Client: The target is an archaeal pyridoxamine 5'-phosphate oxidase N-terminal domain-containing protein, with this sequence: MRIPEEIRNILYGNYFGYVCTSDKNDQPHLTPVFFIYDENSQKLFFITNDRSKKVKNLAENPNISITIDIRDPVNPFNNEGVMAQGTATITDKAPIYFLSEETLQLYYDIYQEFKSKYQKVIENKPLGENDVIIQINVEKIVYWKGPHFKSVLFKKDE

The starting minibinder is: MKTEAEIAEEQRKEAFAALRKARKKGPMTKEVKKELKKELRKLIAEGSKMARFLYEFYFGPLQ

Structure prediction before any mutation:
């Protein structure tokens, strides 16, 4: 499914967003991440430490959202942004030597995309044994510009 | 004449073949690590991006 151009421009043109996860007691956790969006798979990816609160929360509750906002420094009521929400998949946590070739291929693909997109920002630190990739299966996107909102719903994908 | 995509696919297959060969030898002993490092360094010298990724993923930055 092709998303509206204004949403696509935000997801591909911006690299930093705020991810919200929650534990089983509904305690929200909101922290910044670098992310990549892939329209073809309808997935959004970020990398985090495998012992982070995000990973602990997602193991209990796969529900997740991420917000990318663009602030207008002159008129804050012209702010623009998107919120994407859905469910998360945590990539394989097996010891590094035993990761499947499919999982290693996923790590390679994501690493190459981050390196290409971020170039000098992500200096030479490759994915390591304490990192996992979080895959957000995007189910809904909300877009706003000033007071105007629109939503896009996605089919559940097999 | 091979395209960039075809070259990358061959390099990917070679890198994973090196990993499979190491895994067939059993646990990741010092000897298995040394052999895997040697194989991956050879592929890196030939331009393999996947081999560089696997090397750095398992052993840290190439020096």
């Amino acid at each position: 499914m092709r998303i509206p151009e204004e949403i696509r421009n935000i997801l591909y043109g911006n690299y930093f967003g705020y991810v919200c996860t929650s534990d089983k007691n509904d305690q929200p956790h909101l922290t910044p991440v670098f992310f990549i969006y892939d329209e073809n798979s309808q997935k959004l990816f970020f990398i985090t430490n495998d012992r982070s609160k995000k990973v602990k929360n997602l193991a209990e509750n796969p529900n997740i959202s991420i917000t990318i906002d663009i602030r207008d420094p002159v008129n804050p009521f012209n702010n623009e942004g998107v919120m994407a929400q859905g469910t998360a998949t945590i990539t394989d946590k097996a010891p590094i030597y035993f990761l499947s070739e499919e999982t290693l291929q996923l790590y390679y693909d994501i690493y190459q995309e981050f390196k290409s997109k971020y170039q000098k920002v992500i200096e030479n630190k490759p994915l390591g044994e304490n990192d996992v990739i979080i895959q957000i299966n995007v189910e809904k996107i909300v877009y706003w510009k000033g007071p105007h909102f629109k939503s896009v719903l996605f089919k559940k994908d097999e | 004449m091979k395209t960039e995509a075809e070259i990358a696919e061959e390099q990917r297959k070679e890198a994973f073949a090196a990993l499979r060969k190491a895994r067939k030898k059993g646990p990741m002993t010092k000897e298995v690590k040394k052999e895997l490092k040697k194989e991956l360094r050879k592929l890196i010298a030939e331009g393999s991006k996947m081999a560089r990724f696997l090397y750095e993923f398992y052993f840290g930055p190439l020096q």

Consultant: Every structure and effect described here rests on a computer prediction, not a measurement.

Client: The binder's L54, in helix 3, rests against target L104. Is L54Y likely to hurt the interaction?

Consultant: Yes, it is predicted to hurt. The mutant has no reliable placement on the target, perhaps because tyrosine is too bulky and polar for the space leucine fills. The starting design remains the template.

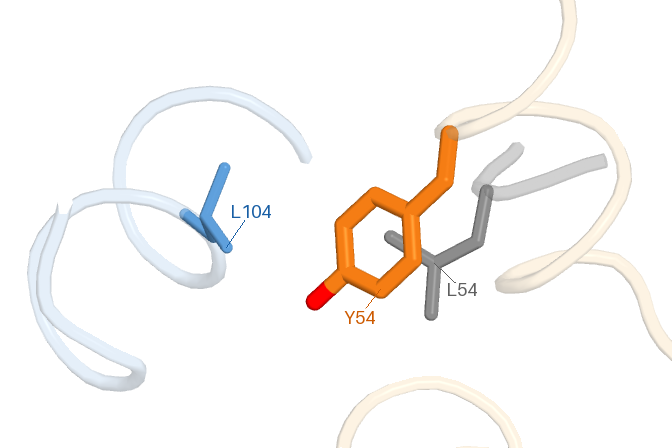
L54Y beside target L104, with the old side chain gray, the new one orange and target residues blue. Throughout, dashed lines are the polar contacts of just the one model drawn; only those that persist from model to model count as bonds in the text.

Client: Binder L19 grazes target L104, binder F53 meets target Y107, Y108 and Y111, and binder F57 meets target I96, L99, L104 and Y107. Is L19Y/F53L/F57R beneficial, detrimental or neutral?

Consultant: Highly detrimental in the prediction, with no convincing complex. Putting arginine against a hydrophobic patch is a plausible cost, but the three substitutions cannot be separated here.

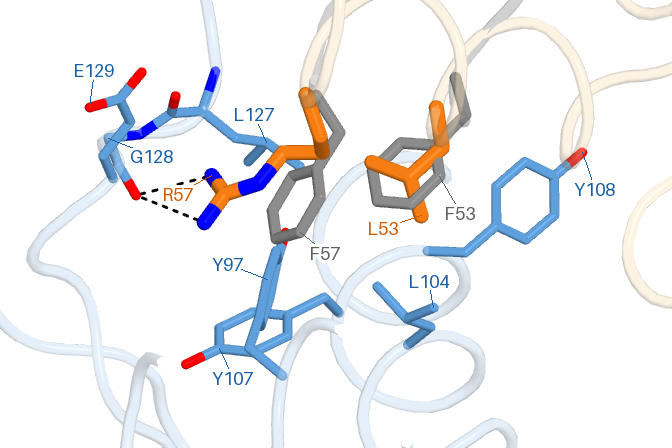
F57R and F53L among target residues including Y97, L104, Y107 and Y108.

Client: Binder M50 lies against target Y108. Would M50K leave binding unaffected?

Consultant: No, predicted binding drops sharply, and the binder's position becomes uncertain. Methionine probably gives the tyrosine ring a nonpolar cover that charged lysine cannot match.

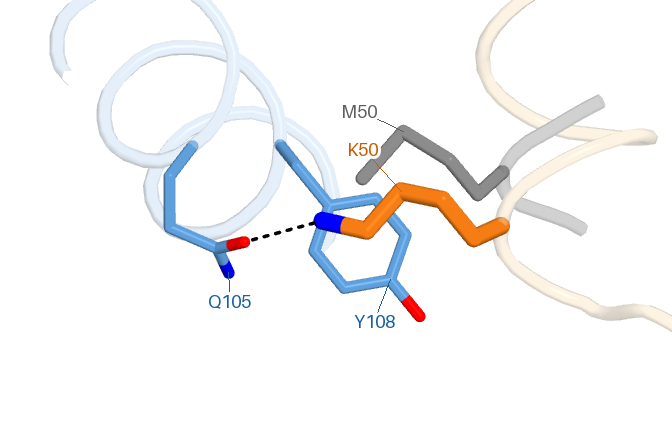
M50K with target Q105 and Y108.

Client: Binder Y58 touches target I96 and Y97 and hydrogen-bonds to the I96 backbone. Does Y58M make a weaker binder?

Consultant: Stronger, in fact, by prediction, and this mutant becomes the template. Methionine keeps both neighbours without the hydrogen bond. Binder L36 now reaches target Y97 and binder F53 reaches target L127, while binder F57 loses target L99. A flexible side chain may let the surfaces settle together more comfortably.

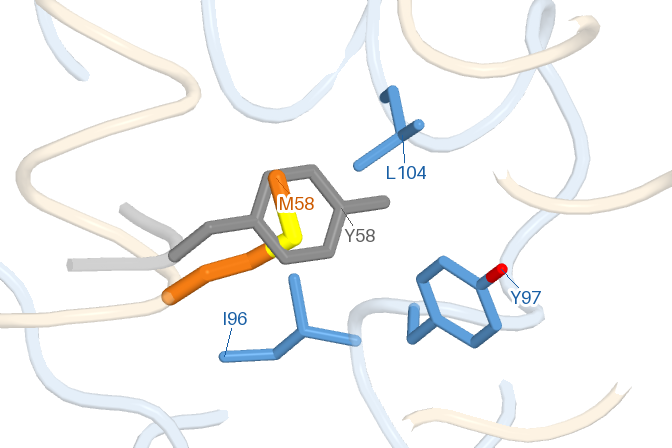
Y58M with target I96, Y97 and L104.

Client: In helix 1, binder F16 sits against target E101 and L104. Would binding be better or worse after F16K?

Consultant: Worse, as modelled. Lysine hydrogen-bonds to target Q105 but gives up both original contacts. Binder R12 and F53 pick up target Y108 and I96 respectively, while binder F57 loses target L104. The new contacts apparently do not repay the loss of the ring's packing.

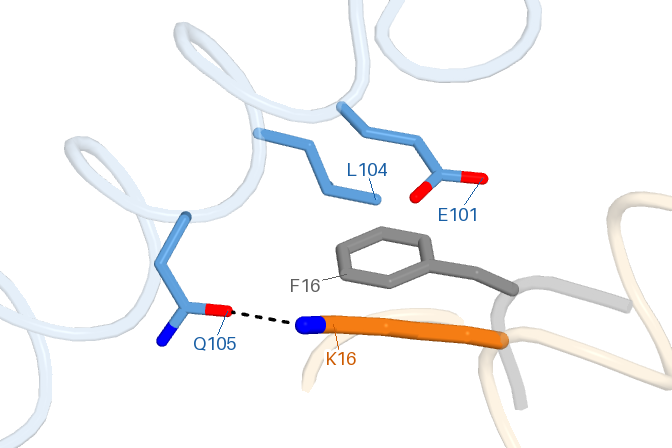
F16K with target E101, L104 and Q105.

Client: Binder P61, in a loop, has no consistent contact with the target. Is P61F likely to hurt?

Consultant: No, the predicted interaction stays about the same. Phenylalanine reaches target P126, but that touch seems to add little, and the template keeps proline.

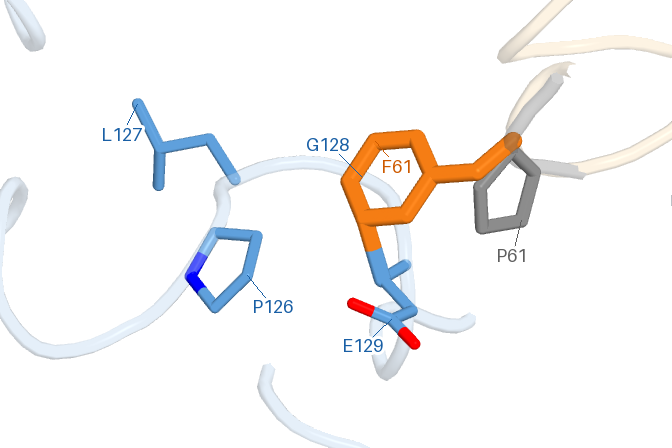
P61F with target P126, L127, G128 and E129, the old binder superimposed on the new pose.

Client: Binder R23 leans on target Y97, bonds to it through its own backbone, and hydrogen-bonds to the backbone of target Y97 and L99. Which label fits R23D: beneficial, detrimental or neutral?

Consultant: Detrimental, severely so in the prediction, which finds no dependable arrangement. Aspartate's side chain is short and cannot donate hydrogen bonds to backbone carbonyls, so it probably loses arginine's hold on this target segment.

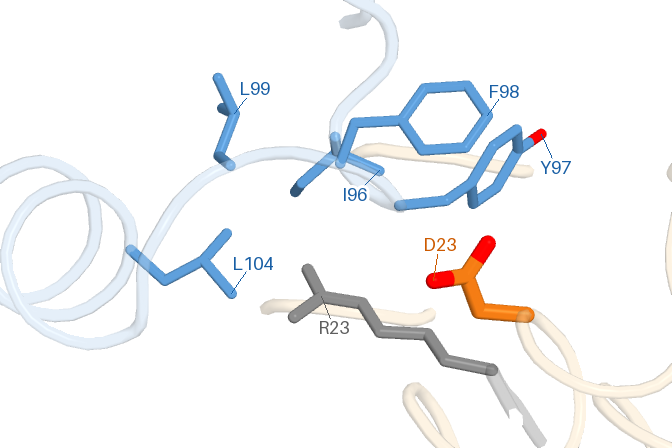
R23D with target I96, Y97, F98, L99 and L104.

Client: Is it true that F16S, replacing the binder ring against target E101 and L104, would leave binding unaffected?

Consultant: No, binding is expected to fall steeply, and no clear docking emerges. Serine is probably too small and polar to cover target L104.

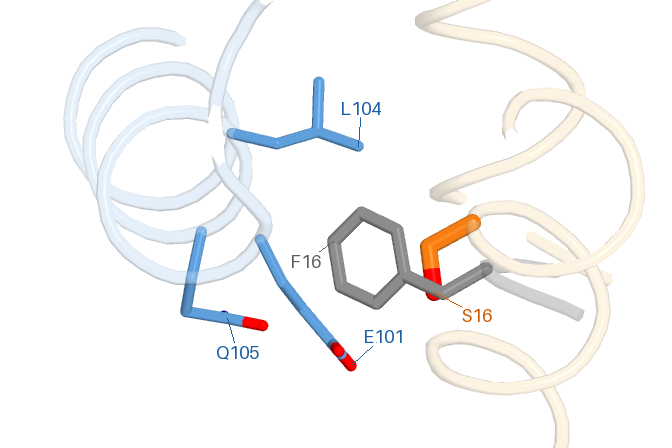
F16S with target E101, L104 and Q105.

Client: In the template, binder F57 contacts target I96, L104, Y107 and L127. Does F57Y weaken binding?

Consultant: No, it is predicted to strengthen it, so Y57 joins M58 in the template. Tyrosine touches the same residues, so the contacts do not explain the gain. It does preserve the aromatic ring, while adding a hydroxyl that could suit nearby polar groups.

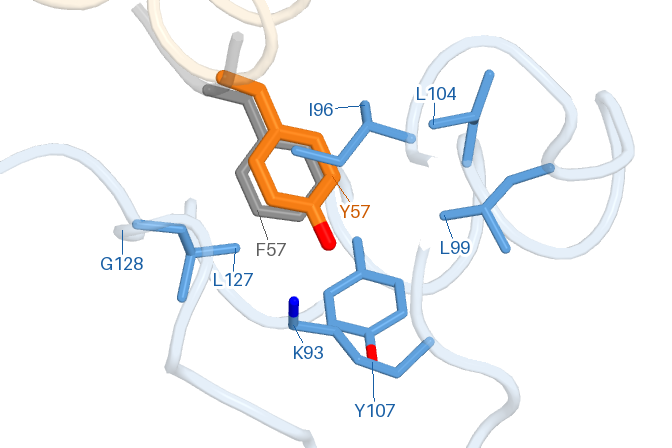
F57Y among target residues including I96, L104, Y107 and L127.

Client: Binder F16 meets target E101 and L104, binder F53 meets target Y107, Y108, Y111 and L127, and binder M58 meets target I96 and Y97. Better or worse after F16H/F53V/M58R?

Consultant: Much worse, the prediction suggests, with no trustworthy complex. Three hydrophobic contact residues become more polar, smaller or charged together, so no single substitution can take the blame.

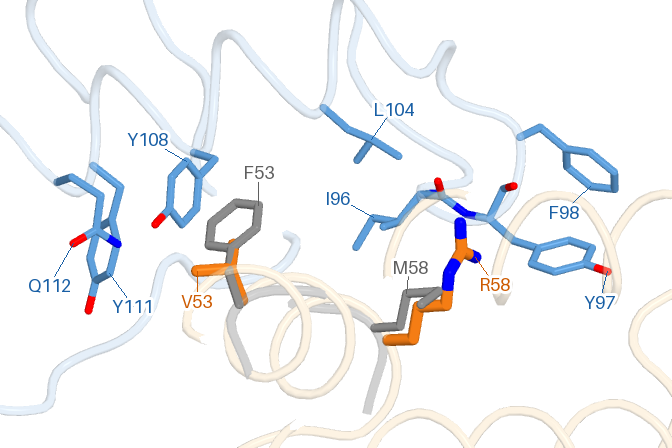
F53V and M58R near target I96, Y97, Y108 and Y111, the mutant superimposed on the earlier design's pose.

Client: Binder L19 and A22 both touch target Y97, and A22 also bonds to it through the backbone. Is F16M/L19F/A22G, which also replaces the ring facing target E101 and L104, likely to hurt?

Consultant: Yes, it is predicted to hurt badly, leaving the binding geometry unresolved. Losing the ring at 16, crowding at 19 or loosening the helix with glycine could each contribute.

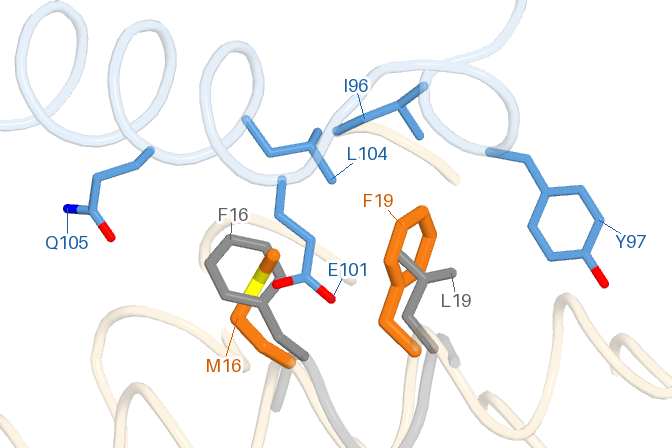
F16M and L19F with target I96, Y97, E101, L104 and Q105.

Client: Take F16N alone, at that same binder position beside target E101 and L104. Beneficial, detrimental or neutral?

Consultant: Strongly detrimental, as computed, and the binder finds no settled position. Asparagine, serine and lysine all fall short of phenylalanine, which suggests that this spot needs a broad nonpolar surface.

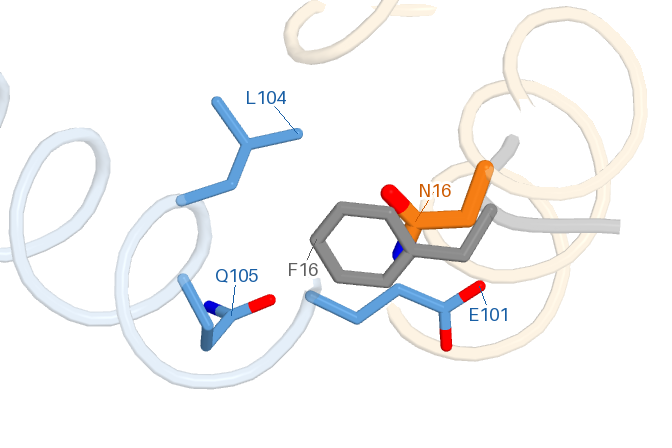
F16N with target E101, L104 and Q105.

Client: Binder A22 touches target Y97 and makes a backbone hydrogen bond to it. Would A22F leave binding unaffected?

Consultant: Yes, essentially unaffected in the prediction. The backbone bond survives, though the packing against target Y97 goes. That bond needs no particular side chain, which may explain the tolerance. The template keeps alanine.

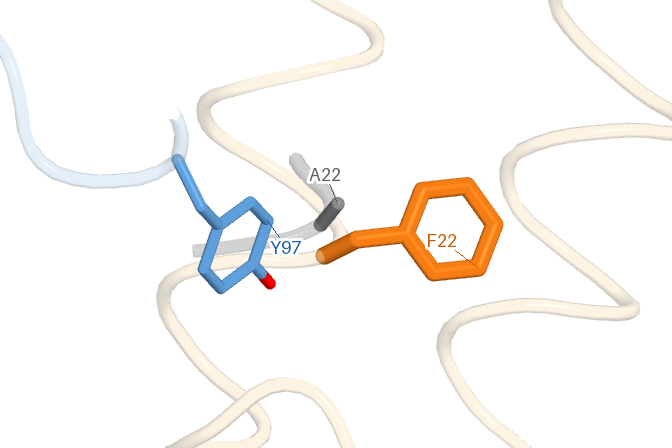
A22F with target Y97.

Client: Binder M28, in a loop, touches target Y97. In helix 3, binder K49 lies against target Y108, and binder F59 has no lasting target contact. Does M28F/K49E/F59N make a weaker binder?

Consultant: No, a stronger one by prediction, and all three substitutions enter the template. F28 covers target I96 as well as Y97, E49 still lies against target Y108, and N59 remains without a regular partner. Binder L19 and L54 gain contact with target I96, and binder R23 bonds to its backbone, while binder L19, A22 and L36 stop packing against target Y97. Closer enclosure of target I96 may be the benefit, but no substitution can be credited alone.

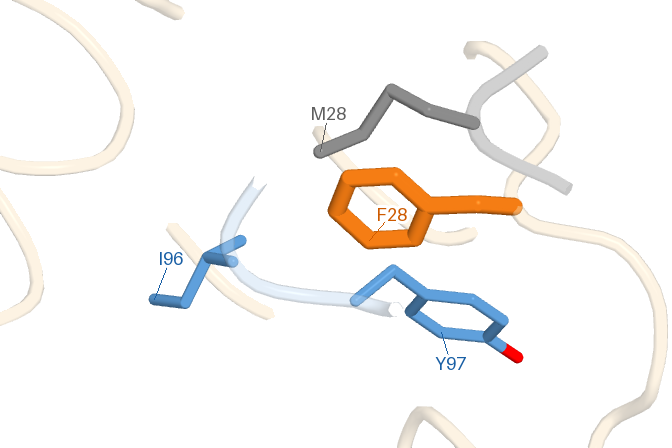
M28F with target I96 and Y97.

Client: Binder F53 sits among target Y107, Y108, Y111 and L127. Would binding be better or worse after F53L by itself?

Consultant: Far worse, as modelled. Leucine loses target Y107 and keeps the others, and a new salt bridge from binder E49 to target K115 does not compensate. This cluster of tyrosines probably needs the reach and flat face of an aromatic ring.

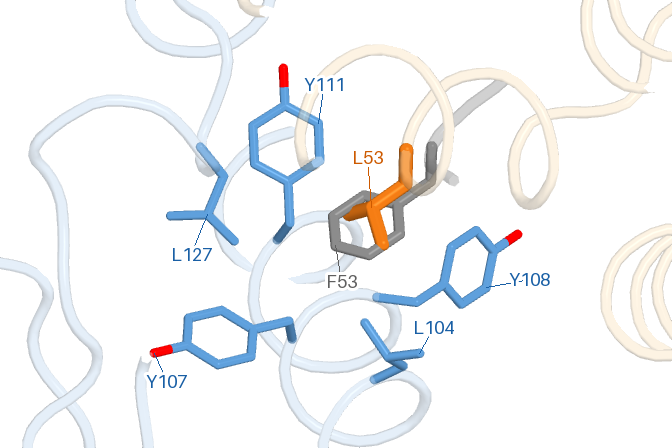
F53L with target L104, Y107, Y108, Y111 and L127.

Client: Binder L62, in the tail, makes no stable target contact. Is L62H likely to hurt?

Consultant: Yes, the predicted loss is large. Histidine touches target K93, but binder Y57 loses target L104 and L127, and binder G26 loses its backbone hydrogen bond to target Y97. The new tail contact may pull the binder out of its better seating.

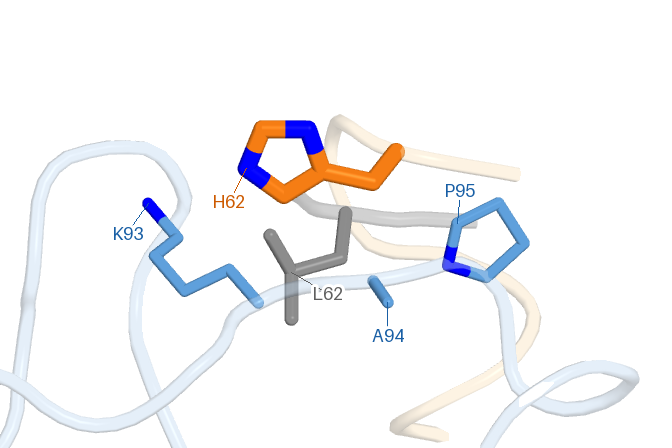
L62H with target K93, A94 and P95, the old binder superimposed on the new pose.

Client: Which design comes out best overall?

Consultant: The template carrying M28F/K49E/F57Y/Y58M/F59N. It is predicted to bind far better than the start, with a confidently modelled interface. Its sequence is: MKTEAEIAEEQRKEAFAALRKARKKGPFTKEVKKELKKELRKLIAEGSEMARFLYEYMNGPLQ

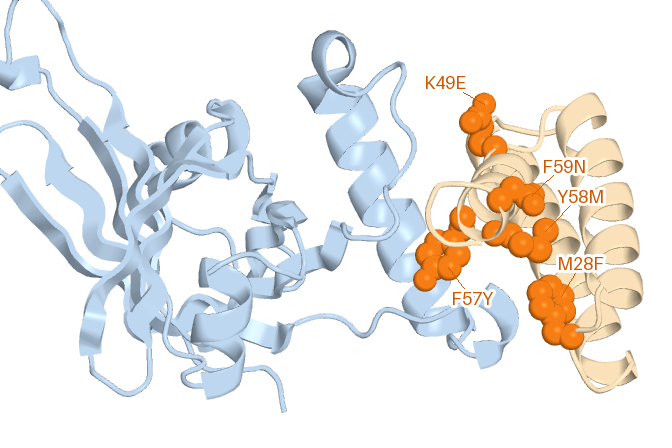
The whole final complex, with the target pale blue, the binder pale orange and side chains that differ from the start as orange spheres.

Client: What does this target want from a binder?

Consultant: The predictions favor hydrophobic cover over target I96, Y97, L104 and the tyrosines at 107, 108 and 111, secured by hydrogen bonds to the target's backbone.

On binder helix 3, that means phenylalanine at 53 for the tyrosine cluster, methionine at 50 against target Y108, leucine at 54, and methionine in preference to tyrosine at 58. Tyrosine suits position 57, where in the final design it contacts target K93, I96, L99, L104 and L127 and hydrogen-bonds to the backbone of target A94.

On helix 1, they favor phenylalanine at 16 over target L104, and arginine at 23 to hold the backbone of target I96, Y97 and L99. Binder R20 forms a salt bridge with target E101, though no mutant tests it. Binder F28 covers target I96 and Y97, but is supported only together with E49 and N59.

The predictions argue against polar or charged residues at binder position 16, lysine at 50, aspartate at 23, leucine at 53 and tyrosine at 54. Phenylalanine at 22 or 61 brings no clear gain, and histidine at 62 shows that a new contact at the edge can come with losses at the centre.